Side-chain edits in a minibinder against Rpo11

The starting design was a helical minibinder of 93 residues, modelled against DNA-directed RNA polymerase subunit Rpo11. Its third and fourth helices lay along the target's C-terminal helix, its second and fourth met an earlier target helix, and its fifth rested where those helices adjoined the target's strands. All structures and binding effects described here were computed, not measured.

The target sequence was: MKLTVVEETKTKMVFSIEGETHTFCNLLKEEIRNVKGVEISVYKIDHPLVGVPKFQVETKGVEPRKAVKEALKSIQKMSKDFAKQAAKL

The starting binder was: SEKEEKERKAFLEFLDELEEELEEEGFSEDDINNVKDLKDMVKEYGINEGGIFLKFLKKFAKSLKDAAKIVKMILMFVIVQVFPDTIEKLLEL

Predicted starting complex, target first:
Amino acid sequence: MKLTVVEETKTKMVFSIEGETHTFCNLLKEEIRNVKGVEISVYKIDHPLVGVPKFQVETKGVEPRKAVKEALKSIQKMSKDFAKQAAKL
Amino acid sequence: SEKEEKERKAFLEFLDELEEELEEEGFSEDDINNVKDLKDMVKEYGINEGGIFLKFLKKFAKSLKDAAKIVKMILMFVIVQVFPDTIEKLLEL
């Protein structure tokens, strides 16, 4: 996996994640959209076979980089919560 | 193993039925996509925990709303297991 930040301002971040699939990218896009202050969360893969996923995140009241990190922490927390509950089965 | 394969198939069948029910009851596109994505992950990565996932759903899902929420929890768990390096790298941004 290779991460490249293509553009970053206080309200917009464009970054690419090489080596990831639609499944991971779709989930990450969703979780970013759920963060307070995120107005746009989209990704695009330009070429179906060799394309690199490119995310565009636009925000108000929160920095895009922080919003992406909040989304990732939420994914980790939900995973840990499931694992804890499943261990009691 | 043969047991894990049978459990994976049972879980996928459950998810097929759940997806259909969520569509019929007008659940959000996000809820429906979470089911679709979980099915894809289970198939693509040969996830062996299908029995545990199904047992969890049968024990704790008292409604379609509960089932959709639990599918999202399971999807997050599977994502973290399959893509741990990606998540760690992105957190270093």
């Amino acid at each position: 996996m290779k991460l490249t930040v293509v553009e970053e301002t206080k309200t917009k971040m464009v970054f690419s994640i090489e080596g990831e699939t639609h499944t991971f990218c779709n989930l990450l896009k969703e979780e970013i959209r759920n963060v307070k202050g995120v107005e746009i969360s989209v990704y695009k893969i330009d070429h179906p076979l060799v394309g690199v996923p490119k995310f565009q995140v636009e925000t108000k009241g929160v920095e895009p980089r922080k919003a992406v990190k909040e989304a990732l922490k939420s994914i980790q927390k939900m995973s840990k919560d499931f694992a804890k509950q499943a261990a009691k089965l | 193993s043969e047991k894990e394969e049978k459990e994976r198939k049972a879980f996928l069948e459950f998810l097929d039925e759940l997806e259909e029910e969520l569509e019929e009851e007008g659940f959000s596109e996000d809820d429906i996509n979470n089911v679709k994505d979980l099915k894809d992950m289970v198939k693509e990565y040969g996830i062996n925990e299908g029995g545990i996932f199904l047992k969890f759903l049968k024990k704790f899902a008292k409604s379609l709303k509960d089932a959709a929420k639990i599918v999202k929890m399971i999807l997050m768990f599977v994502i973290v297991q399959v893509f741990p390096d990606t998540i760690e790298k992105l957190l270093e941004l």

Each step made one edit to the parent, meaning the best design up to that point. The first changed leucine 90 to lysine, in the binder's fifth helix. As a result, predicted affinity fell sharply, and the parent was kept. The leucine had sat among the target's Leu3, Ile17, Phe24 and Leu72, whereas the variant could not be placed reliably. Burying a charge in such oily surroundings was probably too costly.

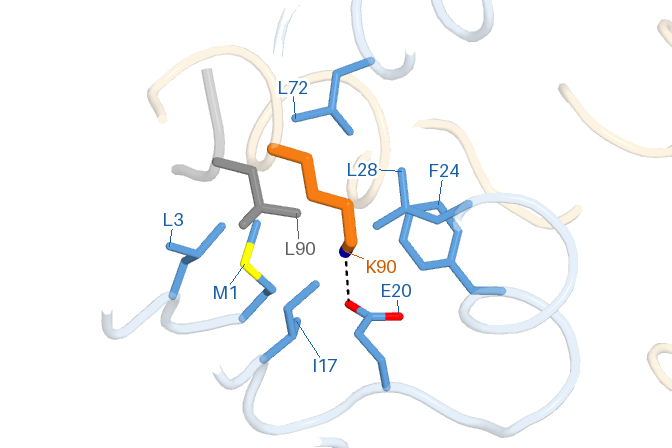
Leucine 90 to lysine, with the old side chain in gray, the new one in orange, and target residues including Leu3, Ile17, Phe24 and Leu72 in blue. Throughout, dashed lines are the polar contacts of just the one model drawn; the text counts only contacts that most of the models share.

Methionine 73 to arginine, in the fourth helix, was predicted to be highly unfavorable and was dropped. The methionine had rested against the target's Phe82, and with arginine no dependable binding arrangement emerged. That aromatic ring seemed to prefer a nonpolar neighbor to a charged one.

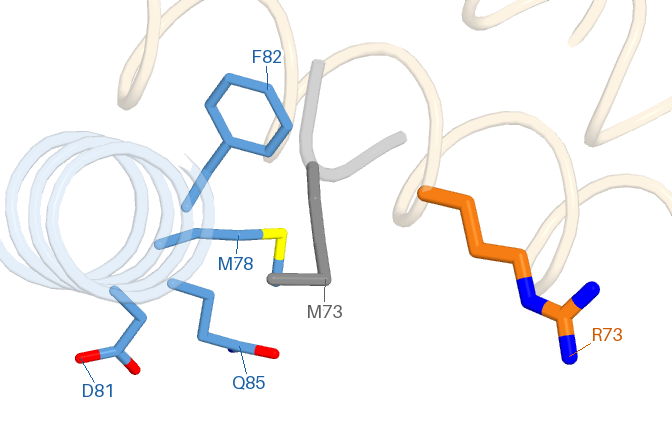
Methionine 73 to arginine, with the variant laid onto the parent's pose beside target Met78, Asp81, Phe82 and Gln85.

With aspartate 85 changed to serine, the modelled binder engaged the target about as well as the parent, which stayed in place. Neither side chain made lasting contact from this spot in the fifth helix, so the charge apparently mattered little.

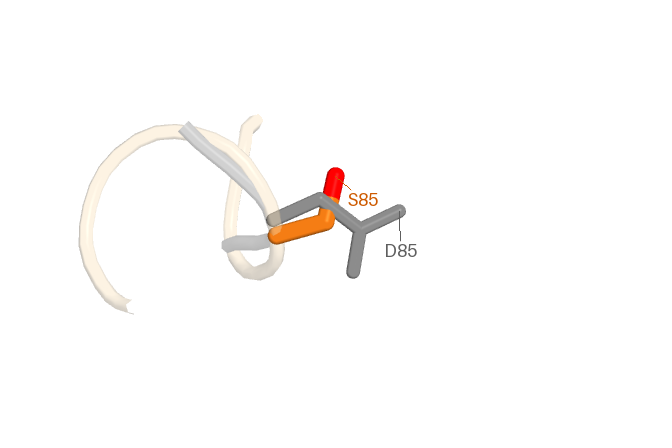
Aspartate 85 to serine, with no target residue near enough to be drawn.

Lysine 89 to leucine, also in the fifth helix, gave what was predicted to be a better binder, and it became the parent. The lysine had touched only the target's Met1. Leucine reached Leu3 as well, and next door the binder's Leu90 picked up target Phe15. A branched, nonpolar side chain plausibly extended the hydrophobic patch at the target's N-terminus.

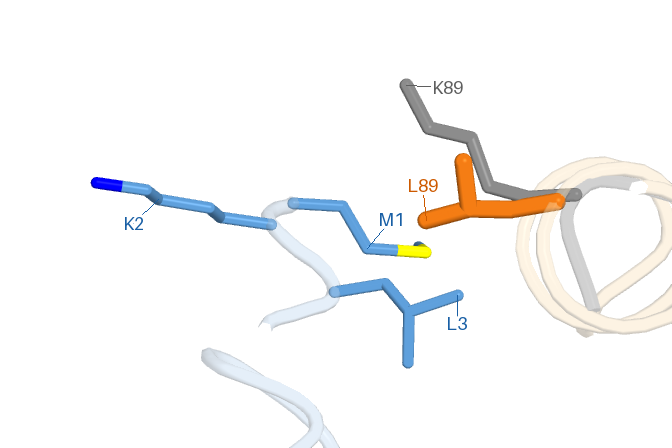
Lysine 89 to leucine, beside target Met1, Lys2 and Leu3.

Leucine 90 to methionine weakened predicted binding and was not kept. Methionine still lay among the target's Phe15, Ile17, Phe24 and Leu72, but traded Leu3 for Leu28, and the binder's Leu89 also let go of target Leu3. A few contacts formed elsewhere without making up the difference. The pocket appeared to favor leucine's shape as well as its greasiness.

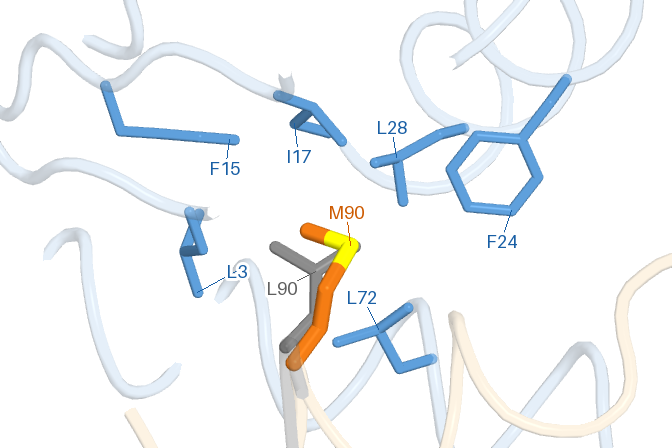
Leucine 90 to methionine, among target Leu3, Phe15, Ile17, Phe24, Leu28 and Leu72.

The next step changed isoleucine 52 to leucine, in the third helix. The computed verdict was stabilizing for binding, and the edit was carried forward. Contact at this position moved from the target's Leu89 to its Ala86, while elsewhere binder Lys72 lost its salt bridge to target Glu31. These shifts did not clearly explain the gain, though leucine generally suits a helix better than isoleucine.

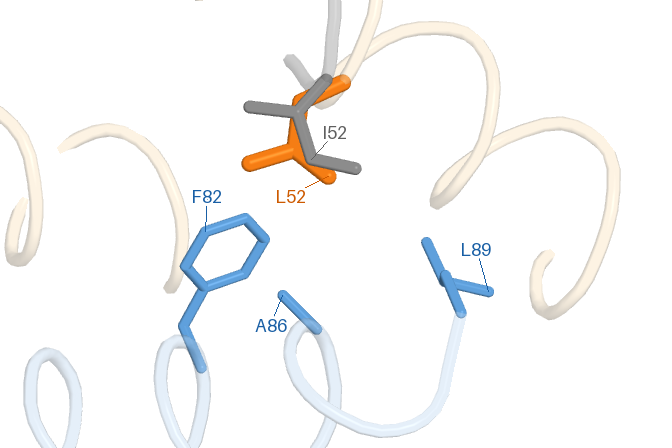
Isoleucine 52 to leucine, near target Phe82, Ala86 and Leu89.

As a result of changing leucine 91 to tyrosine, in the fifth helix, expected affinity dropped steeply, and the leucine stayed. Tyrosine kept the contact with target Leu72 and added Lys73, including a hydrogen bond to its backbone. Across the interface, however, the binder's Asp37 and Met41 came off target Leu27. The larger ring may have gained its local contacts at the expense of the overall fit.

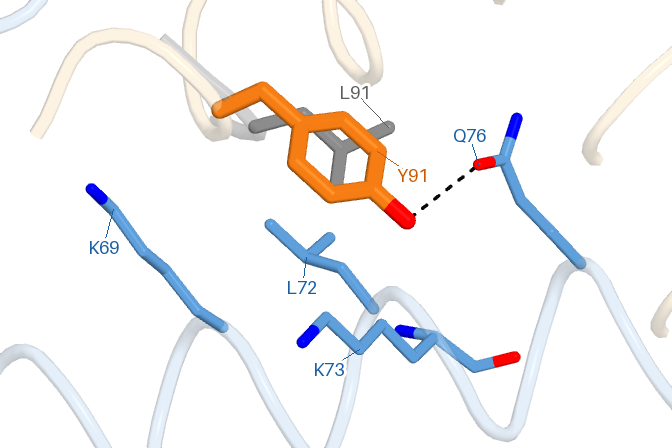
Leucine 91 to tyrosine, beside target Lys69, Leu72, Lys73 and Gln76.

Aspartate 30 to glycine, in the second helix, had essentially no predicted effect and was not adopted. In this parent the aspartate only grazed the target's Asn34, and glycine made no persistent contact, so there was probably little to lose.

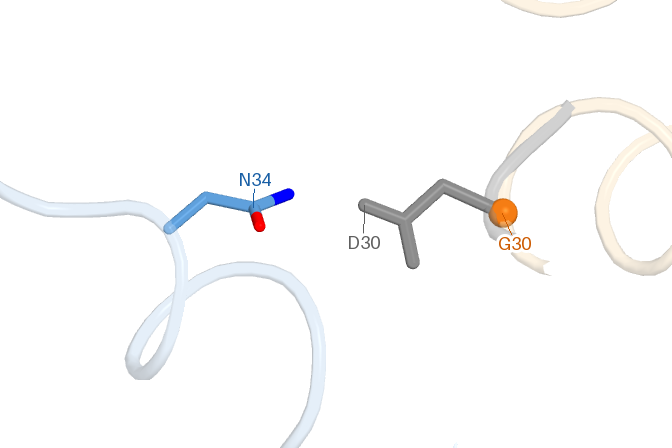
Aspartate 30 to glycine, near target Asn34.

With leucine 90 changed to tyrosine, the target was predicted to be engaged far less well than by the parent, which was retained. Leucine had fitted among target Leu3, Phe15, Ile17, Phe24 and Leu72, but the variant found no convincing position on the target. A bulky ring with a polar tip was likely more than this pocket could accommodate.

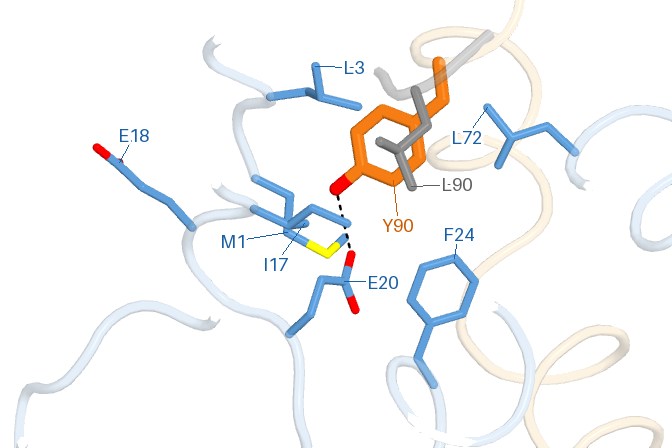
Leucine 90 to tyrosine, with target residues including Leu3, Ile17, Glu20, Phe24 and Leu72.

Changing the binder's leucine 89 to tyrosine produced a poorer binder in the prediction, and the edit was set aside. In this parent the leucine touched target Met1, Lys2 and Leu3. Tyrosine lost Lys2, and the binder's Asp37 and Met41 again left target Leu27. The flat ring perhaps followed this edge of the target less closely than leucine did.

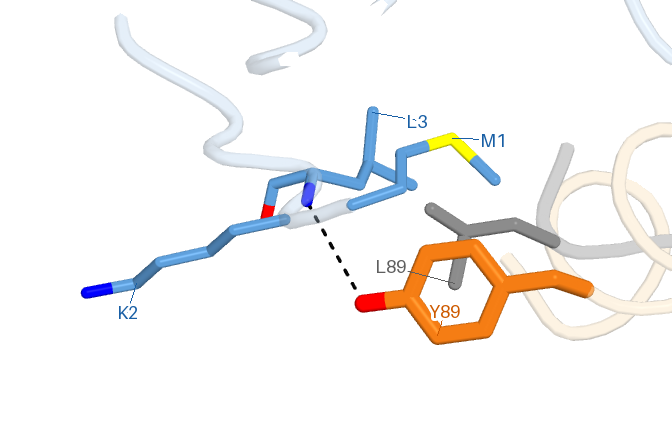
Leucine 89 to tyrosine, against target Met1, Lys2 and Leu3.

Valine 80 to proline greatly weakened modelled binding, so the parent stood. Valine had rested on the target's Ser79, and proline touched both Ser79 and Ile75, so the local contacts did not account for the loss. The likelier cause lay in the backbone: proline lacks the amide hydrogen used in helical hydrogen bonds, and it may have distorted the fourth helix.

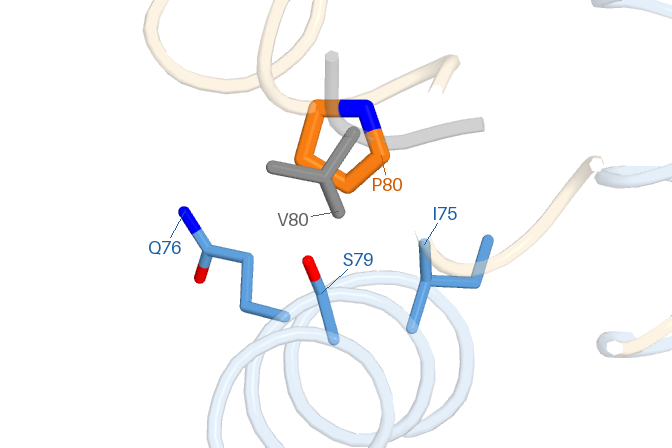
Valine 80 to proline, beside target Ile75, Gln76 and Ser79.

For leucine 93 to tyrosine, at the binder's C-terminus, the computed verdict was strongly destabilizing for binding, and the edit was discarded. Leucine had nestled against target Leu3 and Val68, with a backbone hydrogen bond to Lys69. Tyrosine lay against Leu3 and Val5, and the backbone bond switched to Arg65. The ring seemed to pull the binder's tail out of its former seat.

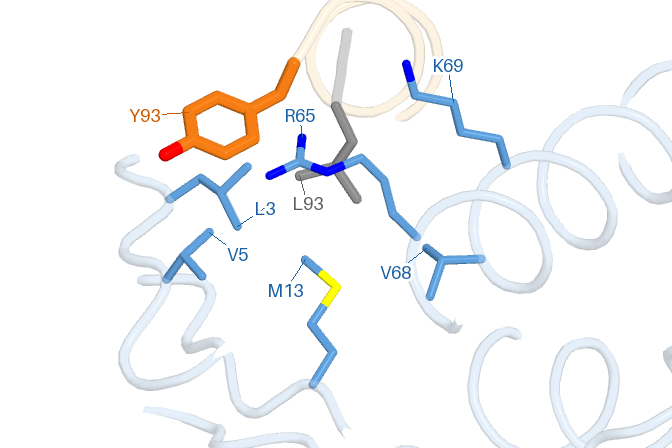
Leucine 93 to tyrosine, with target residues including Leu3, Val5, Arg65, Val68 and Lys69.

When glutamate 92 was changed to aspartate, predicted affinity decreased, and the glutamate was kept. Neither residue held a steady contact with the target, so direct interactions offered no explanation. Aspartate is a poorer helix former and may have loosened the end of the fifth helix. The binder's Asp37 and Met41 also left target Leu27, but that shift had accompanied several unrelated edits and was hard to read as a cause.

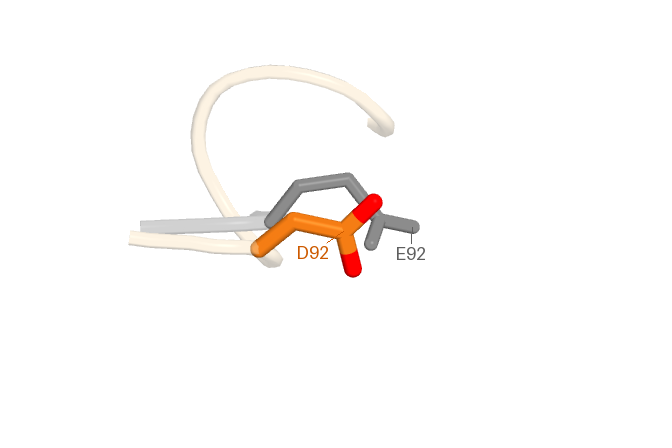
Glutamate 92 to aspartate, with no target residue close enough to appear.

Phenylalanine 83 to valine, in the loop between the fourth and fifth helices, was computed to be very unfavorable and went no further. The phenylalanine had leaned on the target's Phe24, and without it the binder's placement became uncertain. Valine was presumably too short to replace that meeting of aromatic rings.

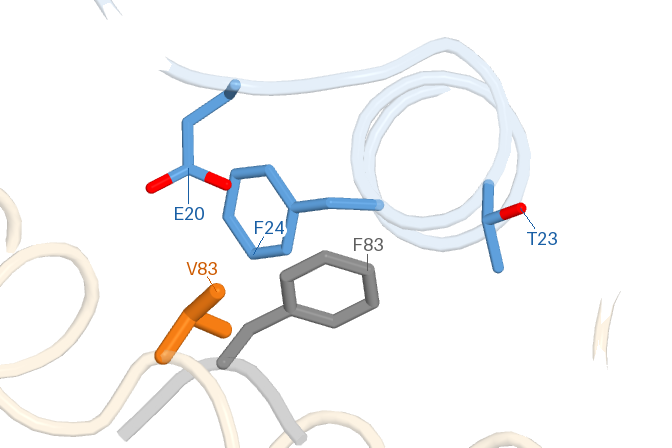
Phenylalanine 83 to valine, near target Glu20, Thr23 and Phe24.

With the binder's leucine 89 changed to alanine, predicted engagement was weaker than the parent's, so the leucine remained. Alanine kept target Met1 but lost Lys2 and Leu3, and binder Leu93 slipped off target Val68. Together with lysine and tyrosine, this suggested that the position was best served by a medium-sized nonpolar side chain.

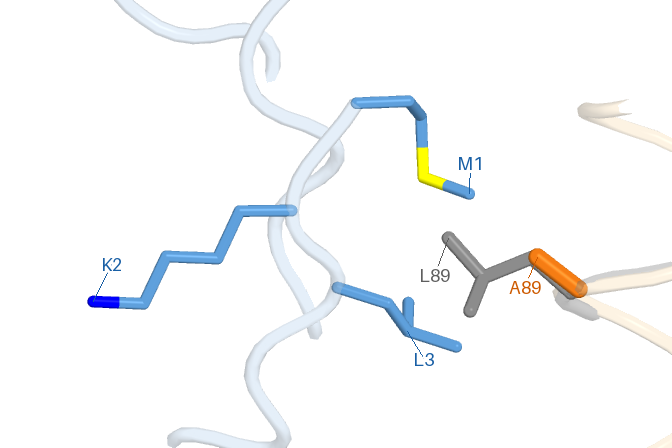
Leucine 89 to alanine, next to target Met1, Lys2 and Leu3.

Isoleucine 79 to methionine, in the fourth helix, strengthened predicted binding, and this variant became the parent. Isoleucine had been touching only the target's Leu27, while methionine also reached Phe24, Leu28 and Ile75. The binder's Lys72 regained its salt bridge with target Glu31, and its Phe83 added target Thr23. The longer, flexible side chain probably filled space between the two target helices.

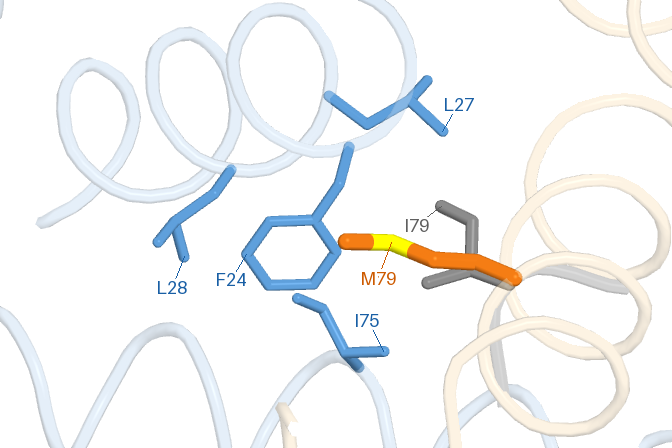
Isoleucine 79 to methionine, among target Phe24, Leu27, Leu28 and Ile75.

Phenylalanine 56 to isoleucine, in the third helix, was probably a neutral change according to the prediction, and the parent was unchanged. Isoleucine held on to target Phe82, Ala86 and Leu89 but gave up Gln85. The binder's Leu52 lost target Ala86, while its Phe60 picked up Gln85 and Lys88, which may have compensated.

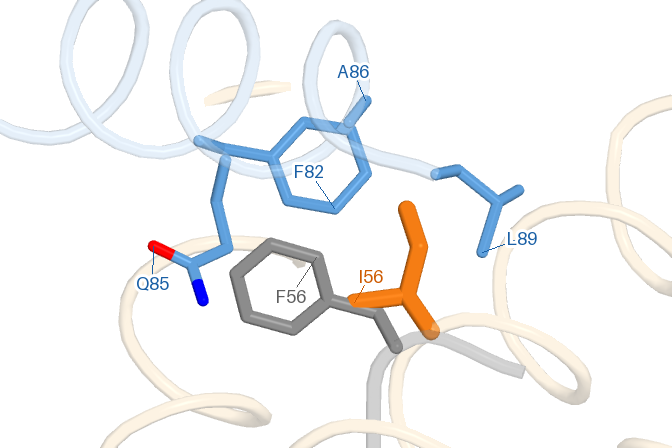
Phenylalanine 56 to isoleucine, beside target Phe82, Gln85, Ala86 and Leu89.

Leucine 52 to valine left modelled binding about the same, and the leucine was retained. Where leucine had pressed against target Ala86, valine only brushed Ala86 and Leu89. Because valine, like isoleucine, branches close to the backbone, neither the Ala86 contact nor helix preference seemed sufficient to explain the earlier gain at this position.

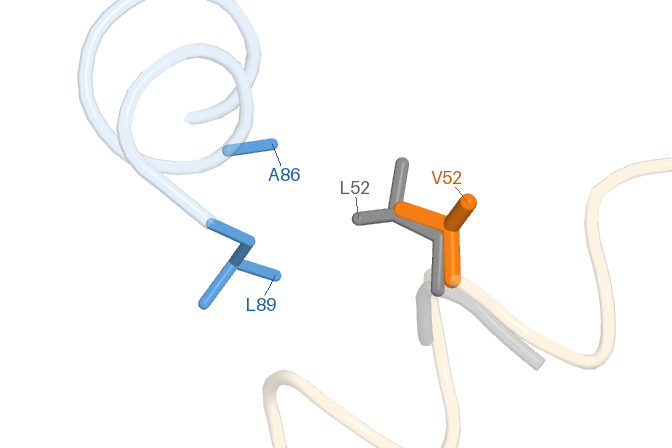
Leucine 52 to valine, near target Ala86 and Leu89.

The best design overall carried three edits: lysine 89 to leucine, isoleucine 52 to leucine and isoleucine 79 to methionine. It was predicted to bind far better than the starting design, and its interface was modelled with confidence.

Its sequence was: SEKEEKERKAFLEFLDELEEELEEEGFSEDDINNVKDLKDMVKEYGINEGGLFLKFLKKFAKSLKDAAKIVKMILMFVMVQVFPDTIELLLEL

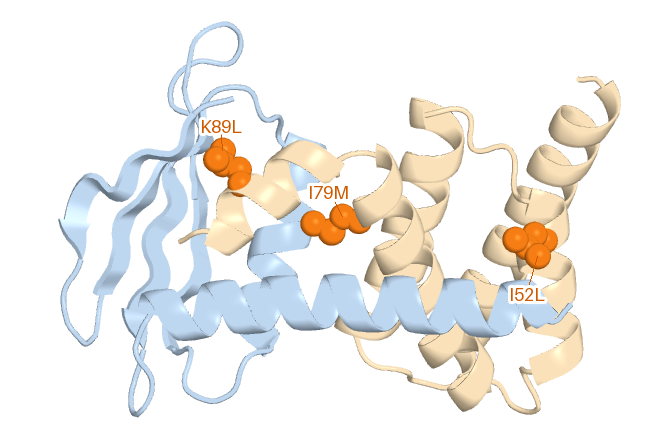
The whole final complex, with the target in pale blue, the binder in pale orange, and the side chains that differ from the start as orange spheres.

What the predictions favored against Rpo11 was a run of nonpolar side chains, each sized to its site. At binder position 90, facing target Leu3, Phe15, Ile17, Phe24 and Leu72, leucine beat every alternative tried. Leucine was also preferred around that pocket, at binder positions 89, 91 and 93. The predictions further favored an aromatic ring at 83 against target Phe24, a long, flexible methionine at 79 between the target's helices, valine at 80, and methionine at 73 against target Phe82. The third helix was more forgiving: isoleucine could stand in for phenylalanine at 56, and valine for leucine at 52, although isoleucine did less well there.

The predictions argued against a positive charge at binder positions 73 or 90, tyrosine at 89, 90, 91 or 93, smaller side chains at 83 or 89, and proline at 80. The binder's aspartates at 30 and 85 could each be replaced with little computed effect, but glutamate was preferred to aspartate at 92, so even a position that did not touch the target could not be assumed free to change.